Mutating a minibinder against a Dendrobium protein

The target was the reverse transcriptase zinc-binding domain-containing protein from Dendrobium.

Target sequence: MAILDKLKSAEALAWRGISIENPKCHFCQEKHESTRHLFFECDYSYNTLIRLIPALQNFLLRPNVSQALDFIGGLPGENRKRPLNLLLFNAIIYHLWRERNNRRFKATAKCSITLAVEIAKEVRLKMSNWKYKENSMFSC

Starting binder sequence: SMVDLYRQDQELKKREDEEMYEQLLARVRAAGSDEELAKAEAEVLEVLEEMKAYRALHQRIMRRIEKL

Modelled complex:
């Protein structure tokens, strides 16, 4: 879990003794940054998550990344659907982190809907590659 | 082909990460005071550590998918 906590914001830097301000969340500007807020508690992030993985609505506790990964990895489903939620979760975490940094450093901002569309496009490409690999292994 | 589209998408993401990295380094080079330099260096260290954590998460997820 310590590795996943390093995906978080200035709160981790402050803990390590690096002298920086604890800024407001770059999505909502209402709460101070934290790993839990950045990925799960902010409305921006929550709306991105549930738009792409609706089953997370049943996981109402706002967890750390590892707990969410374990929940998603345990969801029932067909074999060809099992990697979908894992790939979506991976893409969501990456794109939330990247969007937060883009707002910090590039003065650009995407709305949550645009971000979700881009994530879905990325995962469709990855799932197509997964299907292609499965077919070339002569699945029966 | 879809394999080519996947490769192109991965290369685009790599370039986007490199662009963010260059923007961070530009902030270090542009720092005009010790305070600005310290802040810029802390930002670079934060992003580098976060990139390492993301790569570890990605590897963990890919290993879980391979077990399916």
């Amino acid at each position: 879990m310590a590795i996943l906590d390093k995906l978080k914001s200035a709160e981790a830097l402050a803990w390590r003794g690096i002298s920086i301000e604890n800024p407001k969340c770059h999505f909502c500007q209402e709460k101070h940054e934290s790993t839990r807020h950045l990925f799960f508690e902010c409305d921006y992030s929550y709306n991105t998550l549930i738009r792409l993985i609706p089953a997370l609505q049943n996981f109402l506790l706002r967890p750390n990344v590892s707990q969410a990964l374990d929940f998603i990895g345990g969801l029932p489903g067909e074999n060809r659907k099992r990697p979908l939620n894992l790939l979506l979760f991976n893409a969501i975490i990456y794109h939330l982190w990247r969007e937060r940094n883009n707002r910090r450093f590039k003065a650009t901002a995407k709305c949550s809907i645009t971000l979700a569309v881009e994530i879905a496009k990325e995962v469709r490409l990855k799932m197509s590659n997964w299907k292609y690999k499965e077919n070339s292994m002569f699945s029966c | 082909s879809m394999v080519d589209l996947y490769r192109q998408d991965q290369e685009l993401k790599k370039r986007e990460d490199e662009e963010m990295y260059e923007q961070l380094l530009a902030r270090v080079r542009a720092a005009g005071s010790d305070e600005e330099l310290a802040k810029a260096e802390a930002e670079v260290l934060e992003v580098l550590e976060e990139m390492k954590a993301y790569r570890a998460l990605h590897q963990r997820i890919m290993r879980r998918i391979e077990k399916l």

All structures and binding effects here were computed rather than measured, and may be mistaken.

Step 1 changed binder Asp4 to Asn and Arg64 to Met. Set against the starting design, this variant was a stronger predicted binder. Arg64, on the second helix, had formed a salt bridge with target Asp70 and a hydrogen bond to the backbone of target Leu69. Methionine gave these up and lay against target Leu69 and Leu86, suggesting that this patch suited a nonpolar side chain. Position 4 made no lasting contact in either form, although its contribution could not be excluded. The variant became the template, the design on which further mutations were made.

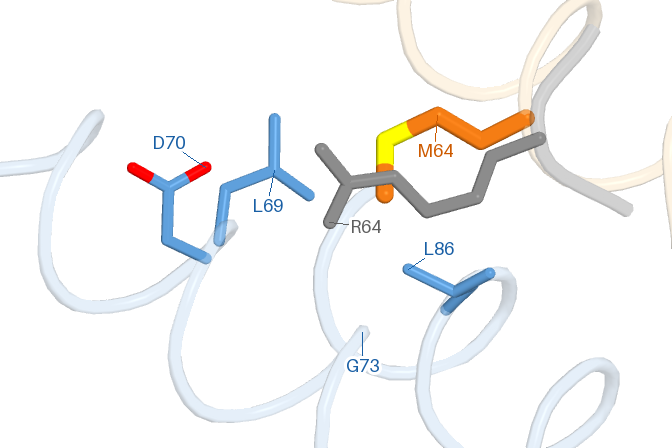
Arg64 to Met near target Leu69, Asp70 and Leu86, with the old side chain gray, the new one orange and target residues blue. The close-ups each come from a single predicted structure, whose polar contacts are dashed; the text goes by what most predictions agree on, which may be fewer bonds.

In step 2, with binder Arg27 to Met and Glu43 to Leu, the predicted affinity fell. Both original residues had rested against target Phe105. Leucine kept that contact but methionine did not, so the ring may have been less well covered despite the more hydrophobic side chains. The template was kept.

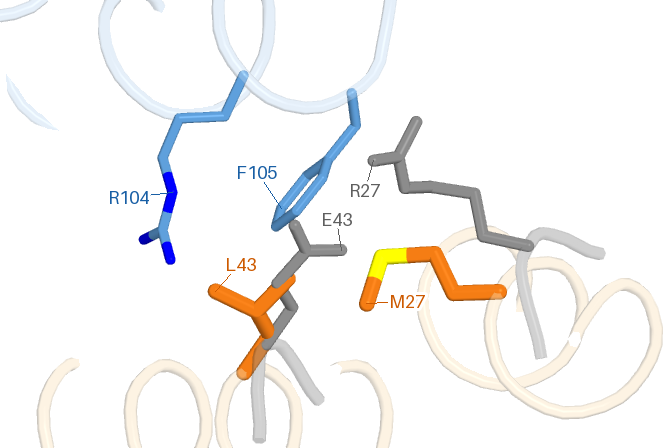
Glu43 to Leu and Arg27 to Met, with target Arg104 and Phe105.

The step 3 variant, binder Glu46 to Met and Glu50 to Arg, was predicted to bind far worse than the template. Both glutamates had formed salt bridges with target Arg100, and Glu46 also with target Arg104. Their replacements turned toward target Glu33 and the binder shifted. Removing negative charge beside these arginines probably cost more than the new contacts returned, and neither mutation was retained.

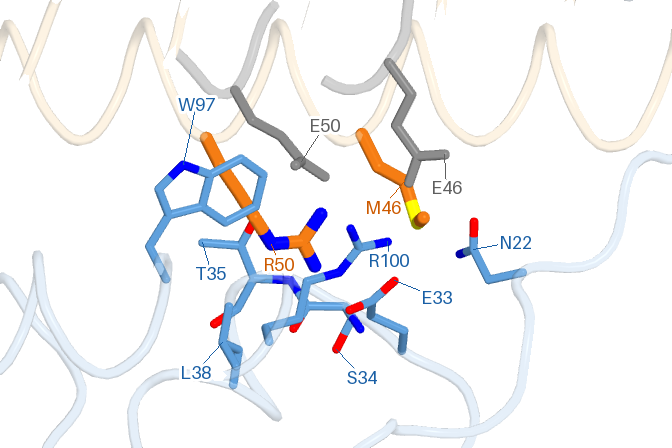
Glu50 to Arg and Glu46 to Met, with target Glu33, Ser34, Trp97 and Arg100.

Once binder Gln23 to Glu and His58 to Ser were introduced in step 4, the design became a tighter binder in the prediction. Locally, little changed: position 23 still touched target Lys106, and position 58 still only grazed target Asn90. The binder resettled, however, bringing its Tyr54 against target Phe39 and Ile93. A negative charge near the lysine may have helped, but the contacts gave no clear explanation. This became the template.

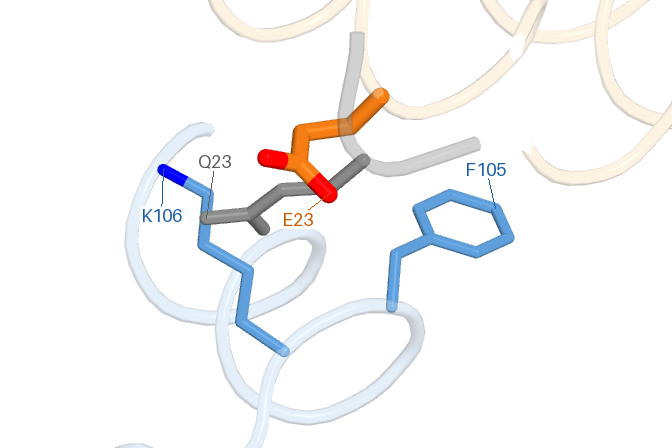
Gln23 to Glu beside target Phe105 and Lys106.

Step 5, binder Gln8 to Lys and Ala38 to Ser, was worth a look because it impaired predicted binding. Neither position held a steady contact before or after. The binder moved, losing the salt bridge from its Asp9 to target Lys126, but the contacts did not reveal why. The template stayed.

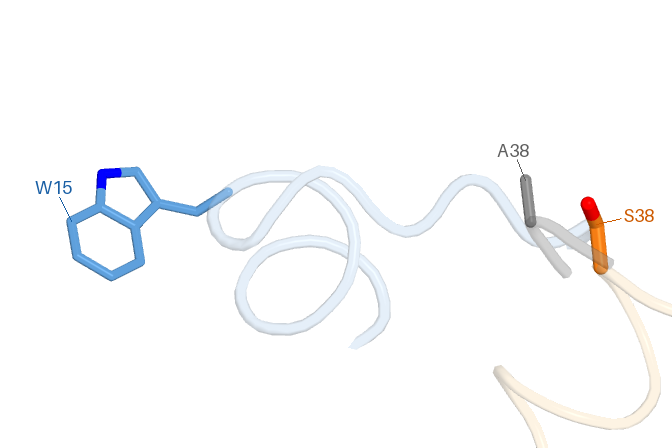
Ala38 to Ser, with target Trp15.

Step 6 combined binder Gln8 to His with Tyr54 to Trp and gave a weaker predicted binder than the template. Tyrosine had fitted against target Phe39, Ile93 and Trp97, whereas tryptophan met target Ile93 and Tyr94 in a shifted complex. Position 8 remained out of contact, so the larger ring was the more plausible cause. Both mutations were dropped.

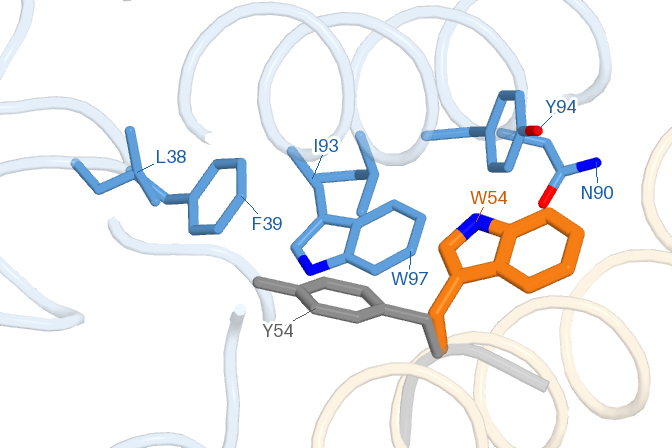
Tyr54 to Trp among target Phe39, Ile93, Tyr94 and Trp97.

With binder Asp9 to Asn and Glu50 to Arg in step 7, the computed affinity fell steeply. Asparagine lost the salt bridge to target Lys126. Arg50 paired with target Glu33, but also put positive charge beside target Arg100, the former partner of the glutamate. As in step 3, reversing this charge appeared costly, though it was never tested alone. The template was unchanged.

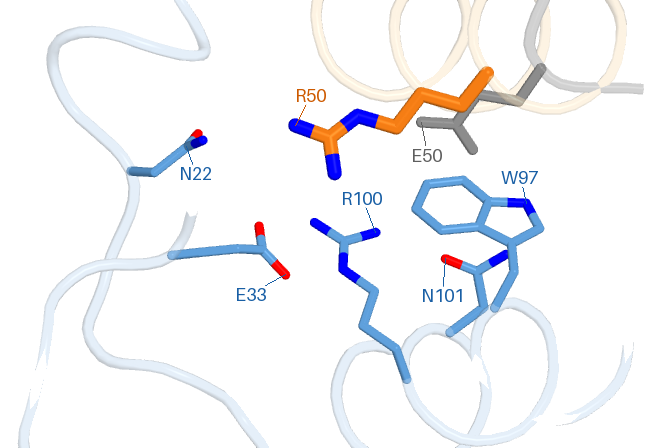
Glu50 to Arg, with target Glu33, Trp97 and Arg100.

The step 8 variant, binder Lys13 to Ser and Ile61 to Leu, was expected to bind much worse and was set aside. Leucine touched the same target residues as isoleucine: Leu69, Leu86 and Asn90. Lys13 had lain along target Tyr94 and hydrogen-bonded to target Asn90, while the short serine bonded to target Arg98 as the binder moved. Losing the long lysine may have mattered, although the altered branching at position 61 could also have contributed.

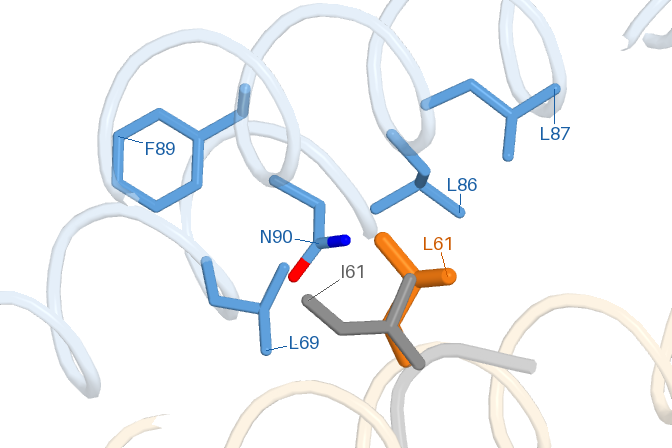
Ile61 to Leu beside target Leu69, Leu86 and Asn90.

Once step 9 introduced binder Lys13 to Phe and Asp17 to Trp, the modelled binding became far weaker. Phenylalanine still touched target Tyr94 but could not hydrogen-bond to target Asn90. Tryptophan exchanged a hydrogen bond to target Tyr94 for contact with target Trp97, while binder Tyr54 lost its own contact with that ring. The bulky newcomers may have crowded this region, and they were not kept.

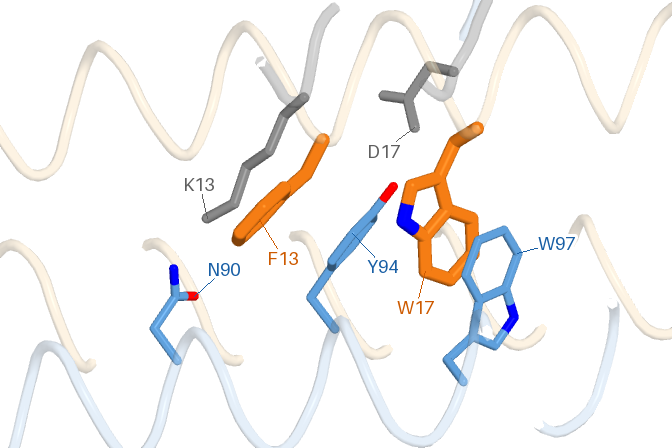
Lys13 to Phe and Asp17 to Trp, with target Asn90, Tyr94 and Trp97.

Step 10, binder Asp9 to Met and Asp17 to Ile, deserved attention because it improved predicted binding. Asp9, on the first helix, had bonded to target Asn90 and Lys126 but sat near the like charge of target Glu122. Methionine removed that repulsion and nestled against target Leu87, Val123 and Lys126. Ile17 replaced a hydrogen bond to target Tyr94 with nonpolar contact against that ring and target Trp97. Burying a carboxylate means stripping away its water, so moderately sized hydrophobic residues probably suited this surface better. The pair entered the template.

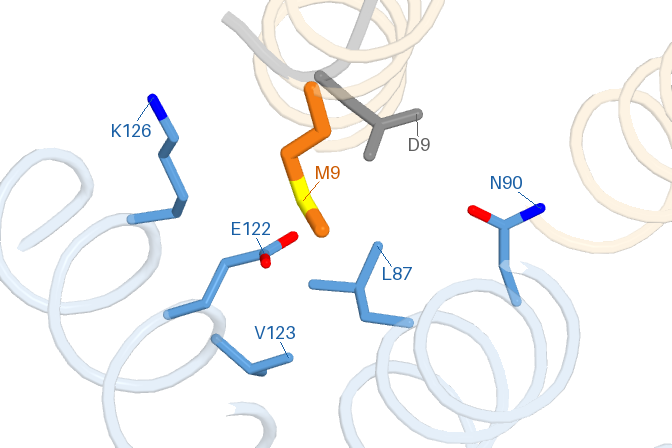
Asp9 to Met among target Leu87, Glu122, Val123 and Lys126.

Step 11 changed binder Tyr6 to Leu and Ile17 to Asp. Against the new template, this was a far weaker predicted binder. Leucine still reached target Leu87 but lost the hydrogen bond that tyrosine had made to target Asn90, and binder Gln10 lost its bond there too. Asp17 regained its bond to target Tyr94 at the expense of packing against the aromatic rings. Either loss could have hurt, and the variant was discarded.

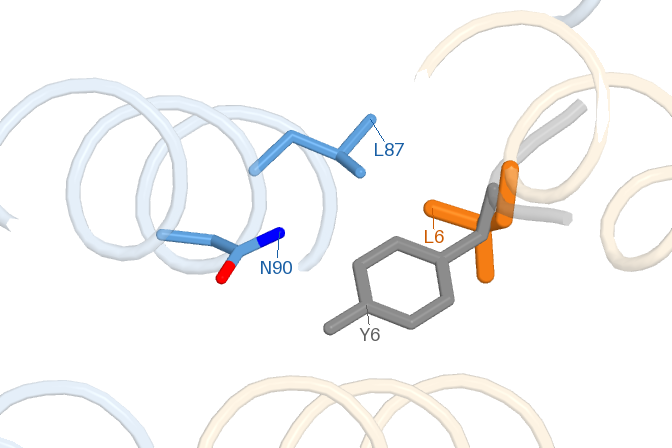
Tyr6 to Leu, with target Leu87 and Asn90.

With binder Glu16 to Gln and Ile17 to Asp in step 12, the predicted affinity dropped. Glutamine stayed in touch with target Tyr94 and Arg98 but could not keep the salt bridge to the arginine. Asp17 again lacked contact with target Trp97. Both returns to aspartate were thus consistent with a preference for isoleucine, which stayed in the template along with Glu16.

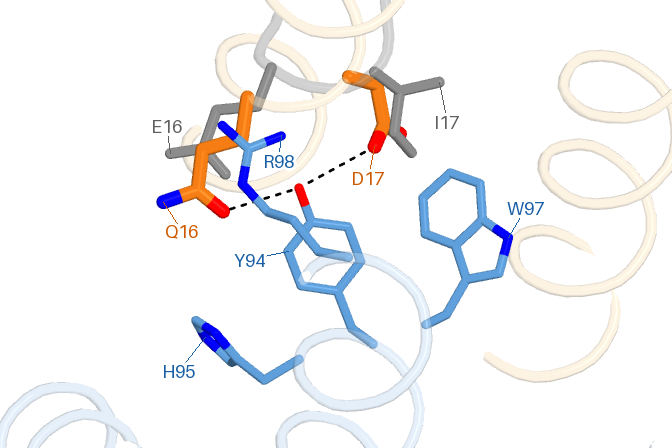
Glu16 to Gln and Ile17 to Asp near target Tyr94, Trp97 and Arg98.

The step 13 variant, binder Leu5 to Val and Lys13 to Gln, was computed to bind worse. Leu5 had spanned target Lys126, Met127 and Trp130, and the shorter valine missed the methionine. Gln13 still leaned on target Tyr94 but lacked the salt bridge that lysine made to target Glu122 in this template. Lost reach and lost charge were both plausible costs, and neither mutation went forward.

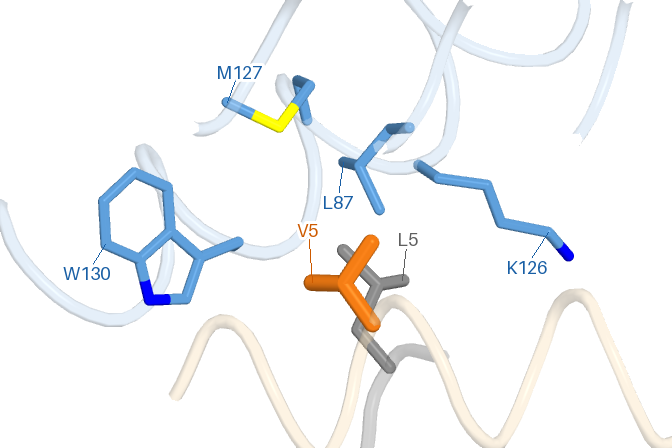
Leu5 to Val, with target Lys126, Met127 and Trp130.

Once binder Gln8 to Asp and Lys13 to Gln were made in step 14, the design became a much weaker predicted binder. The salt bridge to target Glu122 vanished again, as did the hydrogen bond from binder Gln10 to target Asn90. Asp8 found no stable partner, so the contacts did not fully explain the size of the drop. Aspartate's poor tendency to form helices may have added to it. The template stood.

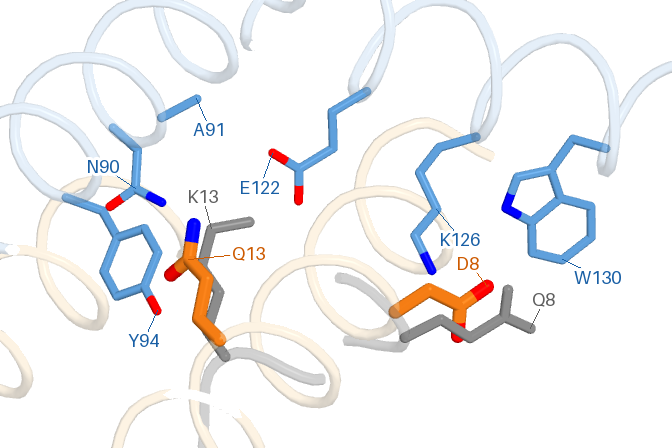
Lys13 to Gln and Gln8 to Asp, with target Asn90, Tyr94, Glu122 and Trp130.

Step 15, binder Glu43 to Asp and Leu68 to Gln, merited a look because it weakened modelled binding. Asp43 kept contact with target Phe105 and added a salt bridge to target Arg104. At the binder's tail, however, Leu68 had covered target Arg82 and Pro83, and glutamine reached only the arginine. The lost nonpolar contact may have outweighed the new charge pair. Neither mutation was adopted.

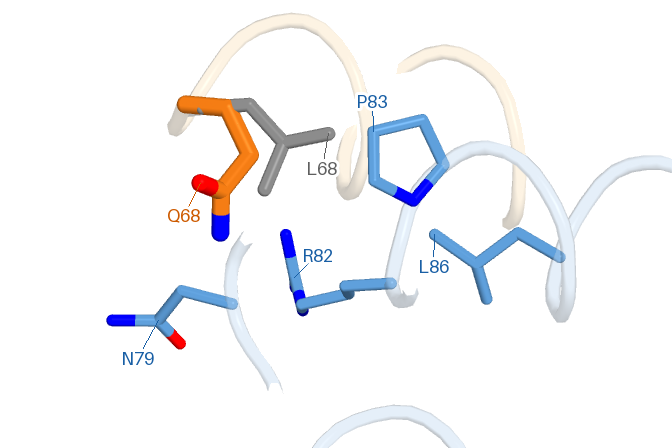
Leu68 to Gln near target Arg82, Pro83 and Leu86.

Step 16 paired binder Leu5 to Val with Gln8 to Asp, giving a weaker predicted binder than the template. This time valine kept the leucine's partners and added target Leu87, while Asp8 touched target Lys126 and hydrogen-bonded to target Trp130. These gains did not explain the outcome, though binder Tyr6 losing its hold on target Asn90 might have. The template was retained.

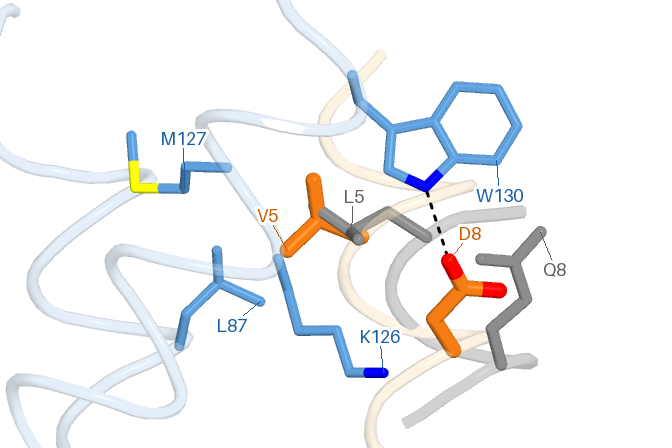
Leu5 to Val and Gln8 to Asp, with target Leu87, Lys126, Met127 and Trp130.

With binder Lys13 to Gln and Glu46 to Gln in step 17, the expected affinity declined. Salt bridges to target Glu122, Arg100 and Arg104 gave way to hydrogen bonds to target Asn90 and Arg104. Neutral amides seemed inadequate substitutes for matched charges, and the template again stayed.

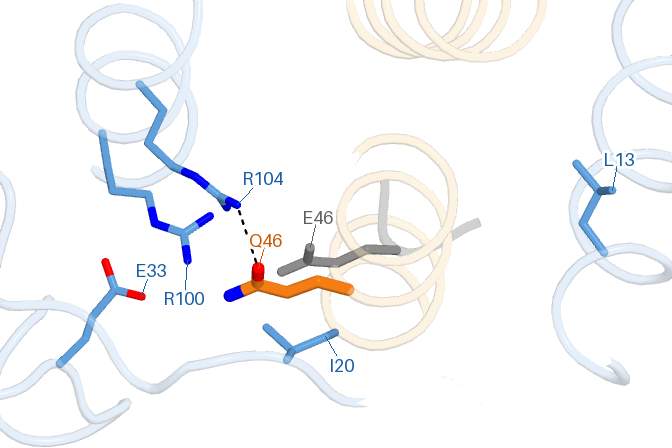
Glu46 to Gln, with target Glu33, Arg100 and Arg104.

The step 18 variant, binder Arg27 to Tyr and Glu43 to Ala, was predicted to bind far worse and was dropped. Where arginine had only brushed target Phe105, tyrosine pressed against it and hydrogen-bonded to its backbone, and alanine kept contact with the same residue. The contacts did not account for the loss, although step 2 had also fared poorly when these positions changed together.

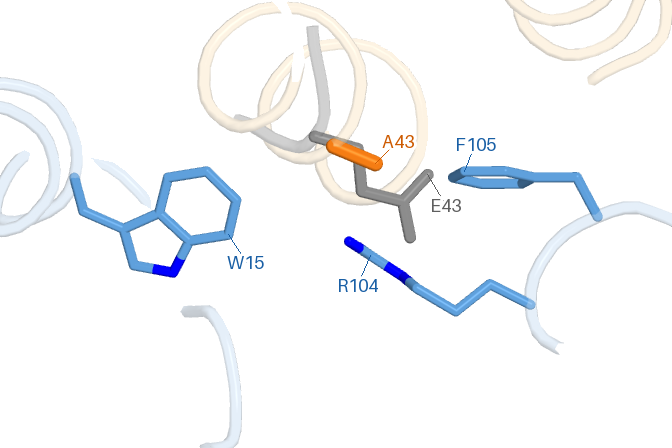
Glu43 to Ala near target Trp15, Arg104 and Phe105.

The best design overall was the step 10 template, predicted to bind far better than the start, with a confidently modelled interface. It carried Asp4 to Asn, Asp9 to Met, Asp17 to Ile, Gln23 to Glu, His58 to Ser and Arg64 to Met.

Final binder sequence: SMVNLYRQMQELKKREIEEMYEELLARVRAAGSDEELAKAEAEVLEVLEEMKAYRALSQRIMRMIEKL

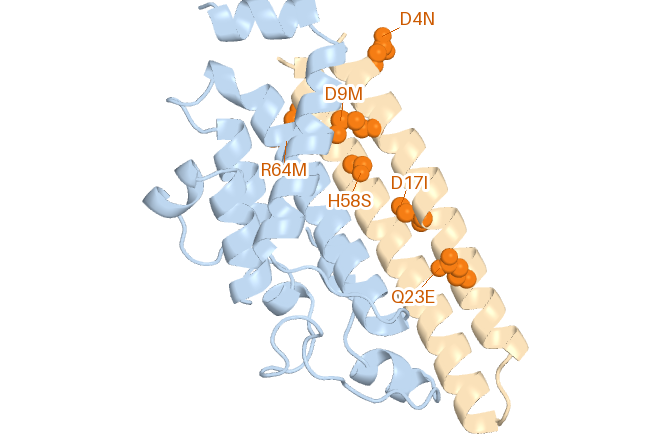
The final complex, with the target pale blue, the binder pale orange and side chains that differ from the start as orange spheres.

Because mutations came in pairs, the preference at any one position remained an inference. The predictions favored nonpolar side chains over the target's hydrophobic patches: binder Met9 at target Leu87 and Val123, binder Ile17 at target Tyr94 and Trp97, and binder Met64 at target Leu69 and Leu86, with leucines at binder positions 5 and 68. They favored tyrosines at binder positions 6 and 54, which both packed against target Asn90 and hydrogen-bonded to it in the final model. They also favored matched charges: binder Glu46 and Glu50 by target Arg100, binder Lys13 by target Glu122, binder Glu16 by target Arg98, and binder Glu23 by target Lys106. On the binder, they argued against neutralizing or reversing the charges at 13, 16, 46 and 50, placing tryptophan at 17 or 54, putting aspartate at 8, 9 or 17, and replacing Arg27 and Glu43 together.